# Substitutions in a nanobody designed against an Hpt domain-containing protein

The target is an Hpt domain-containing protein from Enterobacteriaceae.

Target sequence: GLDEAVAAMALNIAHNDRDALRRAAHKLRGEAVTLGFIRLSEVLQQLESQAVSLNQTGLSVLHGELIEEARRSAQMLRRRAQE

Starting nanobody, numbered sequentially along the chain: QVQLQESGGGLVQAGGSLRLSCAASERTGRIRQTGWFRQGPGKEREFAAAIYRVTGITYYADSVKGRFTISRDNDKNTVYLQMNSLKPDDTAVYYCAASTRLLILLVEKEEGYDYWGQGTQVTVSS

Modelled complex:
């Protein structure tokens, strides 16, 4: 689910594996678009397009935004399941 | 619409400290980062510091690193700039700026910020 995908991307960042990060962002973005999570998909698009070129501070900003948007999206999925 | 109000400027002797505040008028939740820019006499406006609302990650211009600290108080919808070890060269009008778009490459650039306060004067005497 979302938690596992985000954890994998955190490892890609820690290991400086920019290609794996780009591929993971691309894959998760497809799922986010399908589920209608617009804000999450926008963060993932920036990760995908900028993974190779950003310095570590820029990646840390995008990673933190990813965590927050994934959290919000997971809450929305739980609400949908309870309705 | 975001409205920003700076406060805390004034006259201080070299070596002194001041704390600037930037209050957003309504609770927007949409501000993604807040920055401070400054314009000294006869100079172009330049970046001083910025902070991201979600992560708390900060950026500083080289000229202020180690002396200035930017922070945020989410409950008050306010961002602060603590300025220590002030020098005459820090004399400037300090502007608070904000953007509702997530800035990565433009976080230190004026063109990234859409909302601006009116500015507060800081004067550092020798």
């Amino acid at each position: 689910g979302l938690d596992e995908a985000v954890a994998a991307m955190a490892l890609n960042i820690a290991h400086n594996d920019r290609d794996a990060l780009r591929r993971a962002a691309h894959k998760l973005r497809g799922e986010a678009v399908t589920l209608g999570f617009i804000r999450l998909s926008e963060v993932l698009q920036q990760l995908e397009s900028q993974a190779v070129s950003l310095n570590q501070t820029g990646l840390s900003v995008l990673h933190g935004e990813l965590i927050e948007e994934a959290r919000r999206s997971a809450q929305m999925l739980r609400r949908r399941a309870q309705e | 619409q975001v409205q920003l109000q700076e406060s805390g400027g004034g006259l201080v002797q070299a070596g002194g400290s001041l704390r600037l505040s930037c209050a957003a008028s309504e609770r927007t939740g949409r501000i993604r980062q807040t920055g401070w820019f400054r314009q000294g006499p006869g100079k172009e406006r330049e970046f001083a510091a910025a902070i991201y609302r979600v992560t708390g990650i900060t950026y500083y211009a080289d000229s202020v690193k180690g002396r200035f600290t930017i922070s945020r108080d989410n409950d008050k919808n306010t961002v602060y700039l603590q300025m220590n070890s002030l020098k005459p060269d820090d004399t400037a009008v300090y502007y608070c700026a904000a953007s509702t778009r997530l800035l990565i490459l433009l976080v230190e650039k004026e063109e990234g910020y859409d909302y601006w306060g009116q500015g507060t004067q800081v004067t550092v005497s020798s």

All structures and binding outcomes described here are computed predictions, not measurements.

## 1. Arg32→Glu

Arg32→Glu in the binder's CDR1 is computed to be unfavorable. The arginine forms a salt bridge with target Glu65, whereas the variant cannot be placed reliably. A carboxylate here would probably repel its former partner. The starting design remains the template for further substitutions.

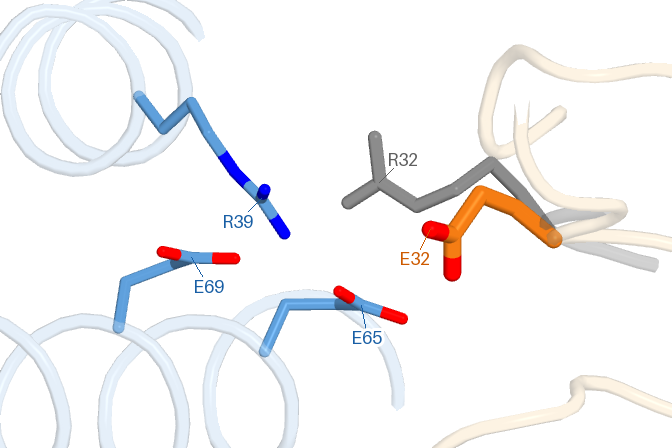
Arg32→Glu overlaid on the template's pose near target Arg39, Glu65 and Glu69, with the old side chain gray, the new one orange and target residues blue. Dashes in these pictures mark polar contacts in a single prediction; a bond that most other predictions lack is treated as absent in the text.

## 2. Ile57→Leu

With Ile57→Leu in CDR2, predicted binding is reduced. Binder Ile57 rests against target Ser60 and Val61, and the leucine variant has no dependable pose. Since the two residues are isomers, the fit may depend on where the side chain branches.

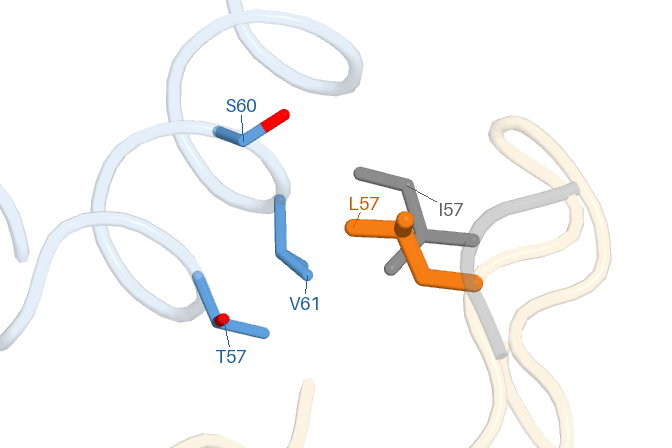
Ile57→Leu with target Thr57, Ser60 and Val61.

## 3. Arg32→Tyr

Predicted affinity falls with Arg32→Tyr in CDR1. The neutral ring cannot reproduce the salt bridge to target Glu65, and the binding mode becomes uncertain. In this template, nothing appears to compensate for the lost ion pair.

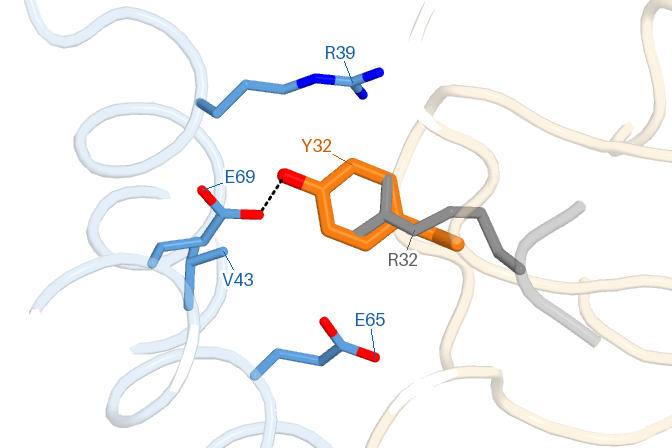
Arg32→Tyr with target Arg39, Val43, Glu65 and Glu69.

## 4. Thr55→Asp

Thr55→Asp in CDR2 reduces predicted binding. The threonine lies against target Gly64, where the absence of a side chain lets the loop approach the helix closely. The variant's pose is unresolved, but so close an approach may poorly accommodate a charged group.

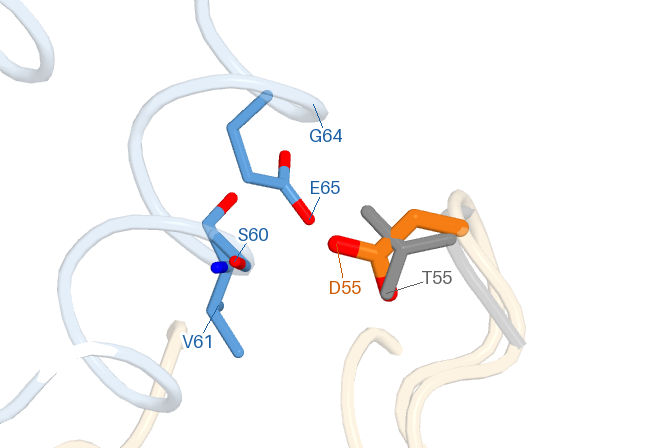
Thr55→Asp overlaid on the template's pose near target Ser60, Val61, Gly64 and Glu65.

## 5. Leu102→Arg

In CDR3, Leu102→Arg is computed to be unfavorable. The leucine leans on target Glu65. Arginine could in principle pair with that acid, yet no reliable complex emerges, suggesting that nonpolar contact matters more here than opposite charge.

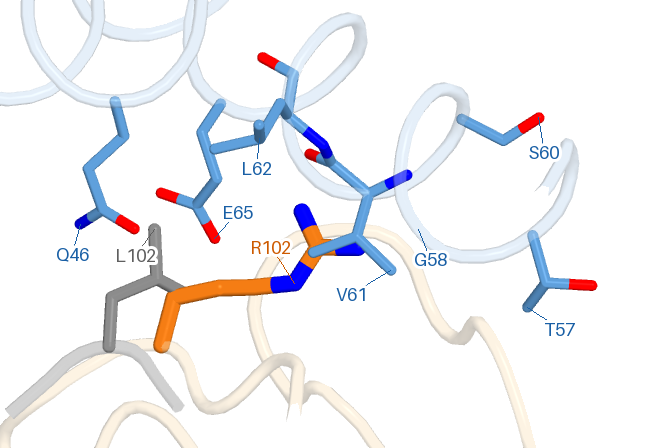
Leu102→Arg overlaid on the template's pose near target Gln46, Leu62 and Glu65.

## 6. Tyr52→Ile, Val54→Tyr, Ile57→Leu and Leu105→Gln

Combining Tyr52→Ile, Val54→Tyr and Ile57→Leu in CDR2 with Leu105→Gln in CDR3 sharply reduces predicted binding. The original CDR2 residues cover target Ser60, Val61, Glu65 and Glu68, while Leu105 grazes target Gln50 and Leu54. The variant lacks a trustworthy pose, and the loss cannot be assigned to one substitution.

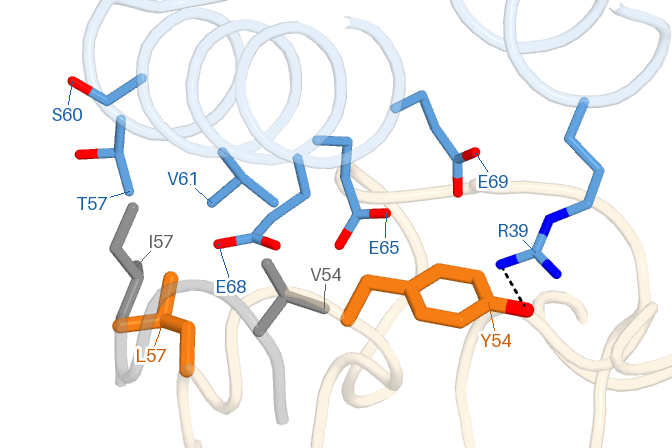
Val54→Tyr and Ile57→Leu with target Ser60, Val61, Glu65 and Glu68.

## 7. Tyr52→Phe

With Tyr52→Phe in CDR2, predicted binding is improved. Both rings contact target Val61, which binder Thr55 now also reaches. The hydroxyl seems dispensable against this nonpolar side chain, and its removal may let the loop settle closer. This variant becomes the template.

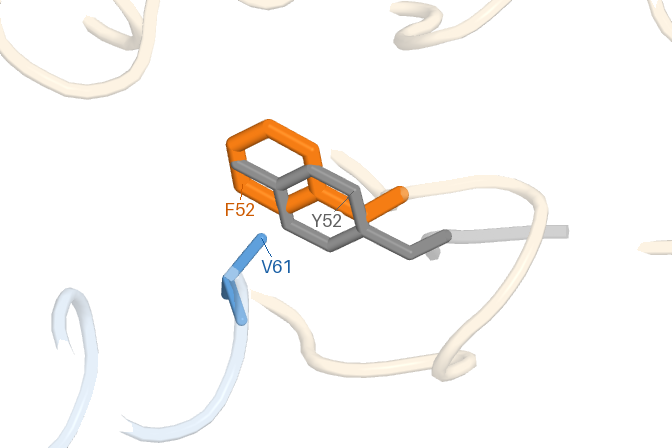
Tyr52→Phe with target Val61.

## 8. Val54→Gln, Thr55→Val, Leu102→His and Ile104→Leu

Predicted affinity falls steeply with Val54→Gln and Thr55→Val in CDR2 plus Leu102→His and Ile104→Leu in CDR3. In the template, the CDR2 pair lines the target helix from Val61 to Glu68. Leu102 touches target Glu65 and makes a backbone hydrogen bond to Gln46, and Ile104 meets target Leu54, Val61 and Leu62. Reshaping both loops leaves the pose uncertain and the individual effects unknown.

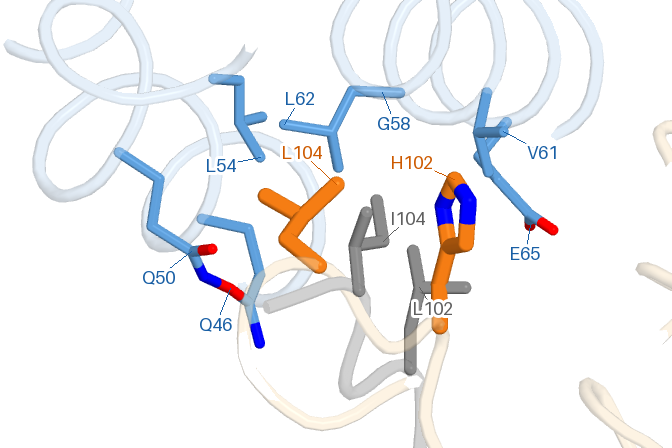
Ile104→Leu and Leu102→His overlaid on the template's pose near target Gln46, Leu54, Val61, Leu62 and Glu65.

## 9. Arg32→Leu and Ile104→Tyr

Arg32→Leu in CDR1 with Ile104→Tyr in CDR3 is computed to be strongly unfavorable, and the complex is poorly defined. Leucine cannot form the salt bridge to target Glu65, and tyrosine may be too bulky for the patch formed by target Leu54, Val61 and Leu62. Either could contribute.

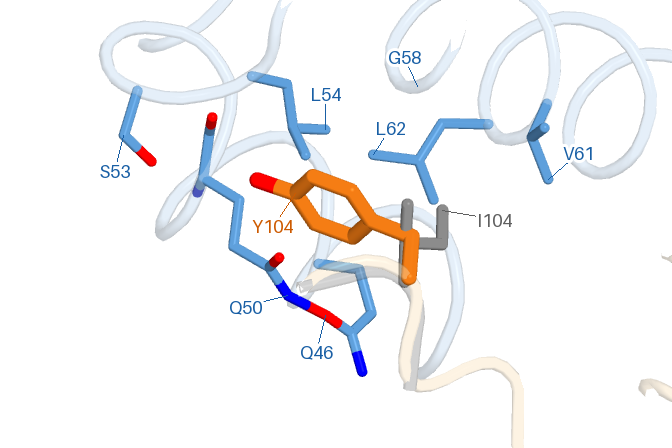
Ile104→Tyr overlaid on the template's pose near target Leu54, Gly58, Val61 and Leu62.

## 10. Leu105→Arg

Predicted affinity rises with Leu105→Arg in CDR3. The leucine lies against target Gln50 and Leu54. Arginine keeps the Gln50 contact and hydrogen-bonds to both Gln50 and Ser53, although binder Ile104 loses touch with target Leu54. A long hydrogen-bond donor plausibly suits this polar edge, and the variant becomes the template.

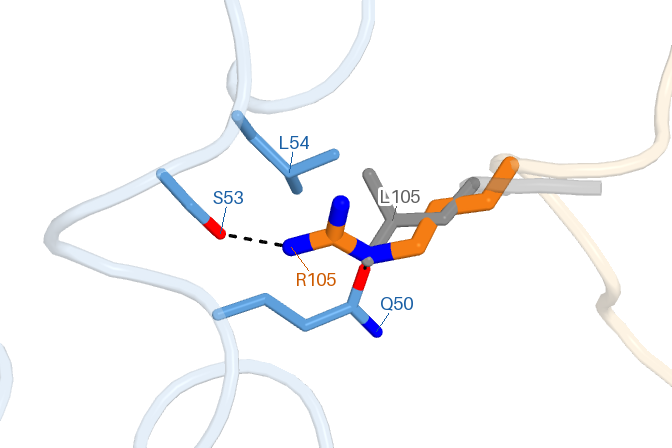
Leu105→Arg with target Gln50, Ser53 and Leu54.

## 11. Tyr59→Ser, Leu102→Arg, Ile104→Gln and Arg105→Gln

Tyr59→Ser in CDR2, together with Leu102→Arg, Ile104→Gln and Arg105→Gln in CDR3, greatly reduces predicted binding. The set removes the ring against target Thr57, the nonpolar side chains against Val61, Leu62 and Glu65, and the arginine bonded to Gln50 and Ser53. No credible pose remains, perhaps because so much hydrophobic contact is surrendered.

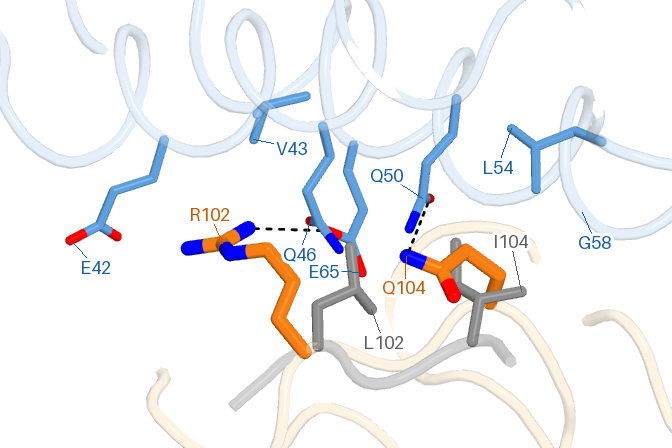
Leu102→Arg and Ile104→Gln with target Val43, Gln46, Leu54 and Glu65.

## 12. Leu103→Asp and Ile104→Val

With Leu103→Asp and Ile104→Val in CDR3, predicted binding is essentially unchanged. Leu103 has no persistent target contact, and aspartate only brushes Gln46 and Gln50. The smaller Val104 adds target Leu54 and Gly58 to its Val61 and Leu62 contacts, and binder Leu102 reaches Leu62. Arg105 loses its hydrogen bond to target Gln50, which may offset these gains. The template is retained.

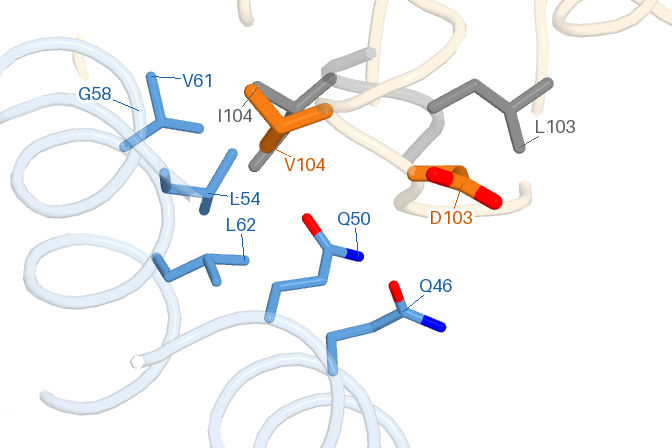
Ile104→Val and Leu103→Asp with target Gln46, Gln50, Leu54, Gly58, Val61 and Leu62.

## 13. Phe52→Val, Val54→Tyr, Thr55→Asp and Arg105→Val

Phe52→Val, Val54→Tyr and Thr55→Asp in CDR2, with Arg105→Val in CDR3, are computed to be highly unfavorable. They remove the ring from target Val61, add bulk by Glu65 and Glu68, put charge by Gly64 and eliminate the side chain bonded to Gln50 and Ser53. The pose is indeterminate. Only Thr55→Asp has been tried alone, and it need not explain the whole loss.

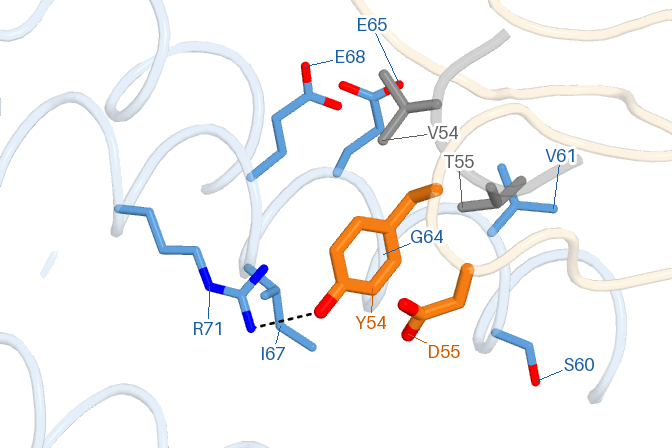
Val54→Tyr and Thr55→Asp with target Val61, Gly64, Glu65 and Glu68.

## 14. Arg30→Tyr

Predicted binding is reduced by Arg30→Tyr in CDR1. Arg30 sits near the like-charged target Arg39 and Arg72, whereas tyrosine rests against Arg39. Binder Arg32 gains a salt bridge to target Glu42 and Ile104 reaches target Leu54 and Gly58, but Leu102 loses its backbone hydrogen bond to Gln46. These mostly attractive changes do not readily explain the decline.

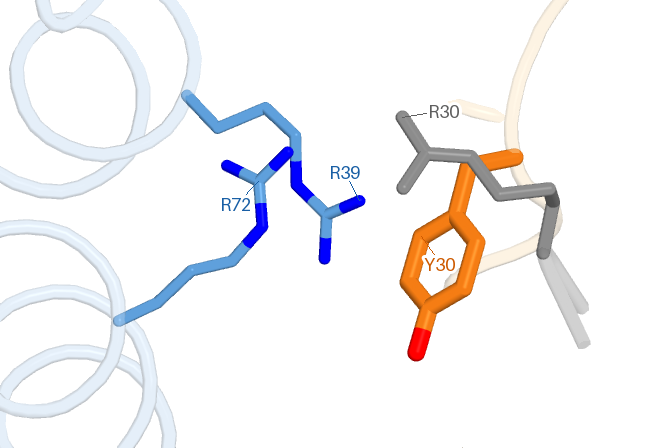
Arg30→Tyr with target Arg39 and Arg72.

## 15. Thr55→Arg

Predicted affinity falls sharply with Thr55→Arg in CDR2. Threonine touches target Val61 and Gly64, while arginine keeps Gly64 and hydrogen-bonds to Ser60 and His63. Binder Arg32 and Arg53 also gain salt bridges to target Glu69 and Glu68, respectively. The added contacts do not account for the outcome, although the results for both aspartate and arginine suggest that this position prefers a small, neutral residue.

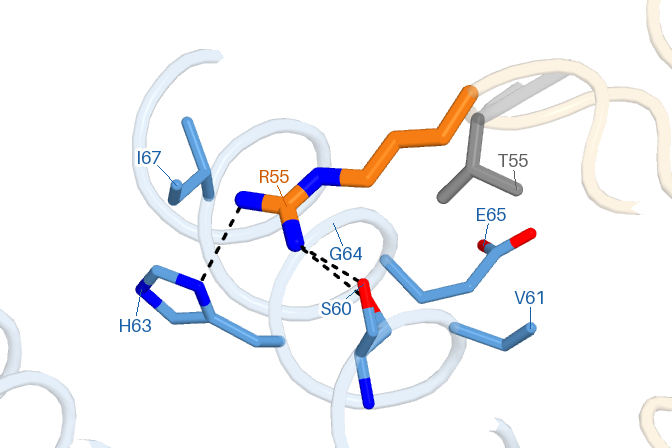
Thr55→Arg with target Ser60, Val61, His63 and Gly64.

## 16. Arg30→Tyr, Arg32→Tyr, Gln33→Tyr and Arg105→Leu

Arg30→Tyr, Arg32→Tyr and Gln33→Tyr in CDR1, with Arg105→Leu in CDR3, reduce predicted binding. Two positive charges near target Arg39 disappear. Tyr30 contacts Arg39 and hydrogen-bonds to target Glu65, while Tyr32 lies against Glu65 in place of the salt bridge. Position 33 stays out of steady contact, and Leu102 gains target Val43, Gln46 and Leu62.

Leu105 touches target Gln50, Ser53 and Leu54 but keeps only a backbone hydrogen bond to Gln50. Variant 10 suggests that this reversion contributes to the decline.

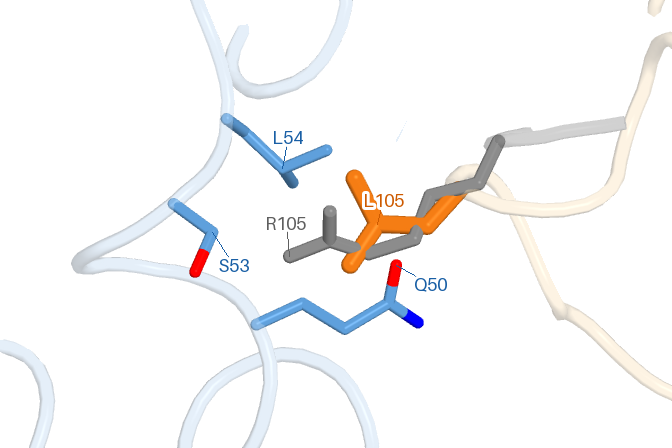
Arg105→Leu with target Gln50, Ser53 and Leu54.

## 17. Arg30→Tyr, Arg32→Tyr, Leu103→Asp and Ile104→Val

Arg30→Tyr and Arg32→Tyr in CDR1, with Leu103→Asp and Ile104→Val in CDR3, are computed to be favorable. Tyr30 rests on target Arg39, and Tyr32 trades the salt bridge for nonpolar contact with Glu65 and a hydrogen bond to Glu42. Asp103 hydrogen-bonds to target Gln50. Val104 spans target Leu54, Gly58, Val61 and Leu62, and Leu102 again gains Val43, Gln46 and Leu62.

Each tyrosine alone is computed to be unfavorable and the CDR3 pair neutral, so the benefit seems to depend on combination, perhaps through relieved repulsion and a closer CDR3 fit. All four substitutions enter the template.

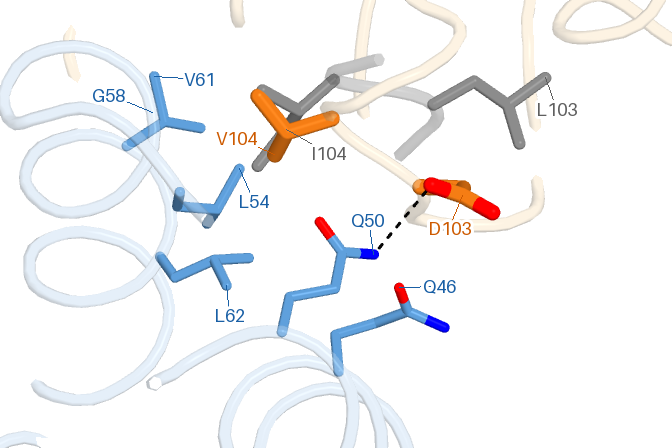
Ile104→Val and Leu103→Asp with target Gln50, Leu54, Gly58, Val61 and Leu62.

## 18. Tyr32→His and Ile57→Tyr

Predicted binding is greatly reduced by Tyr32→His in CDR1 with Ile57→Tyr in CDR2. The shorter histidine loses the hydrogen bond to target Glu42 and only skims Glu42 and Glu65. Binder Tyr57 keeps target Val61 but exchanges Ser60 for Thr57, and Thr55 slips off Val61. Both loops may fit less well, but their contributions are not separable.

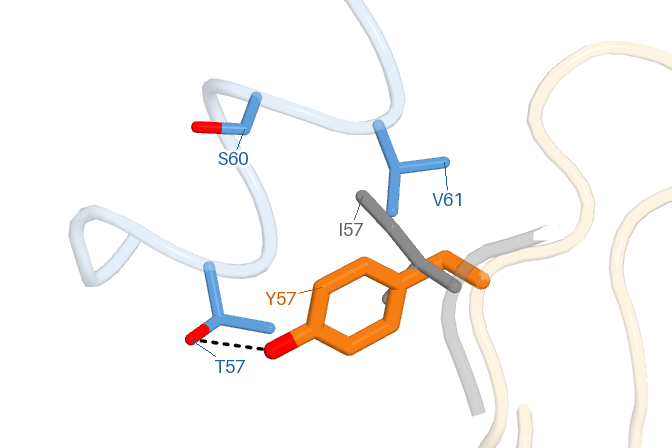
Ile57→Tyr with target Thr57, Ser60 and Val61.

## 19. Phe52→Tyr and Tyr59→Phe

Predicted affinity rises with Phe52→Tyr and Tyr59→Phe in CDR2. The restored Tyr52 stays against target Val61. Phe59 keeps the contact with target Thr57 and adds Val61, which binder Thr55 no longer reaches. A second ring on Val61 may explain the gain, although neither substitution is isolated in this template. Both are carried forward.

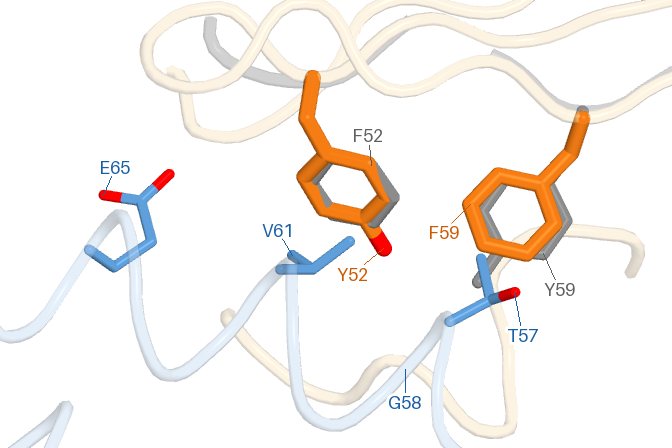
Tyr59→Phe and Phe52→Tyr with target Thr57, Gly58, Val61 and Glu65.

## Final design and what the predictions favor

Variant 19 is the best design overall, with a confidently modelled interface and predicted binding much improved over the start. It carries Arg30→Tyr, Arg32→Tyr, Tyr59→Phe, Leu103→Asp, Ile104→Val and Leu105→Arg.

Final sequence: QVQLQESGGGLVQAGGSLRLSCAASERTGYIYQTGWFRQGPGKEREFAAAIYRVTGITFYADSVKGRFTISRDNDKNTVYLQMNSLKPDDTAVYYCAASTRLDVRLVEKEEGYDYWGQGTQVTVSS

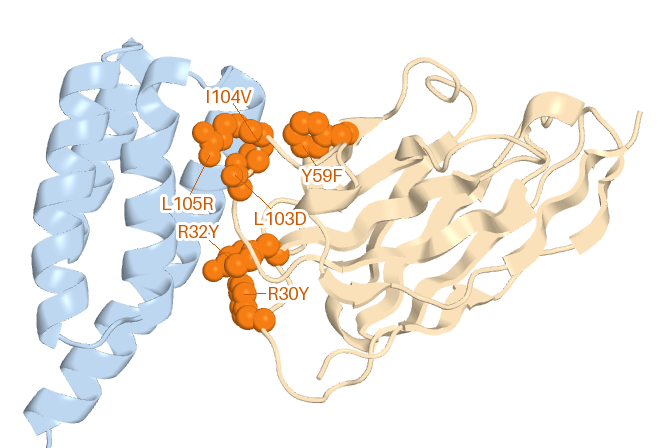
The final complex, with the target pale blue, the binder pale orange and side chains that differ from the start as orange spheres.

The predictions favor hydrophobic coverage of target Val61 and its neighbors. In the binder's CDR2, this means aromatic rings at 52 and 59 and isoleucine at 57, with compact Val54 and Thr55 along the target helix from Gly64 to Glu68. In CDR3, it means Leu102 against target Val43, Gln46, Leu62 and Glu65, and valine or isoleucine at 104 against target Leu54, Val61 and Leu62.

At the polar edges, arginine is preferred to leucine at binder position 105, beside target Gln50, although its hydrogen bonds do not persist in the final model. Tyrosines at 30 and 32 suit target Arg39, Glu42 and Glu65, but are favored only together and alongside Asp103 and Val104.

The predictions argue against charge at binder positions 55 and 102, leucine at 57, and glutamate at 32. Bulky rings at 54, 57 and 104 are also suspect, though they are tested only in combinations. Additional hydrogen bonds and salt bridges do not by themselves ensure better predicted binding.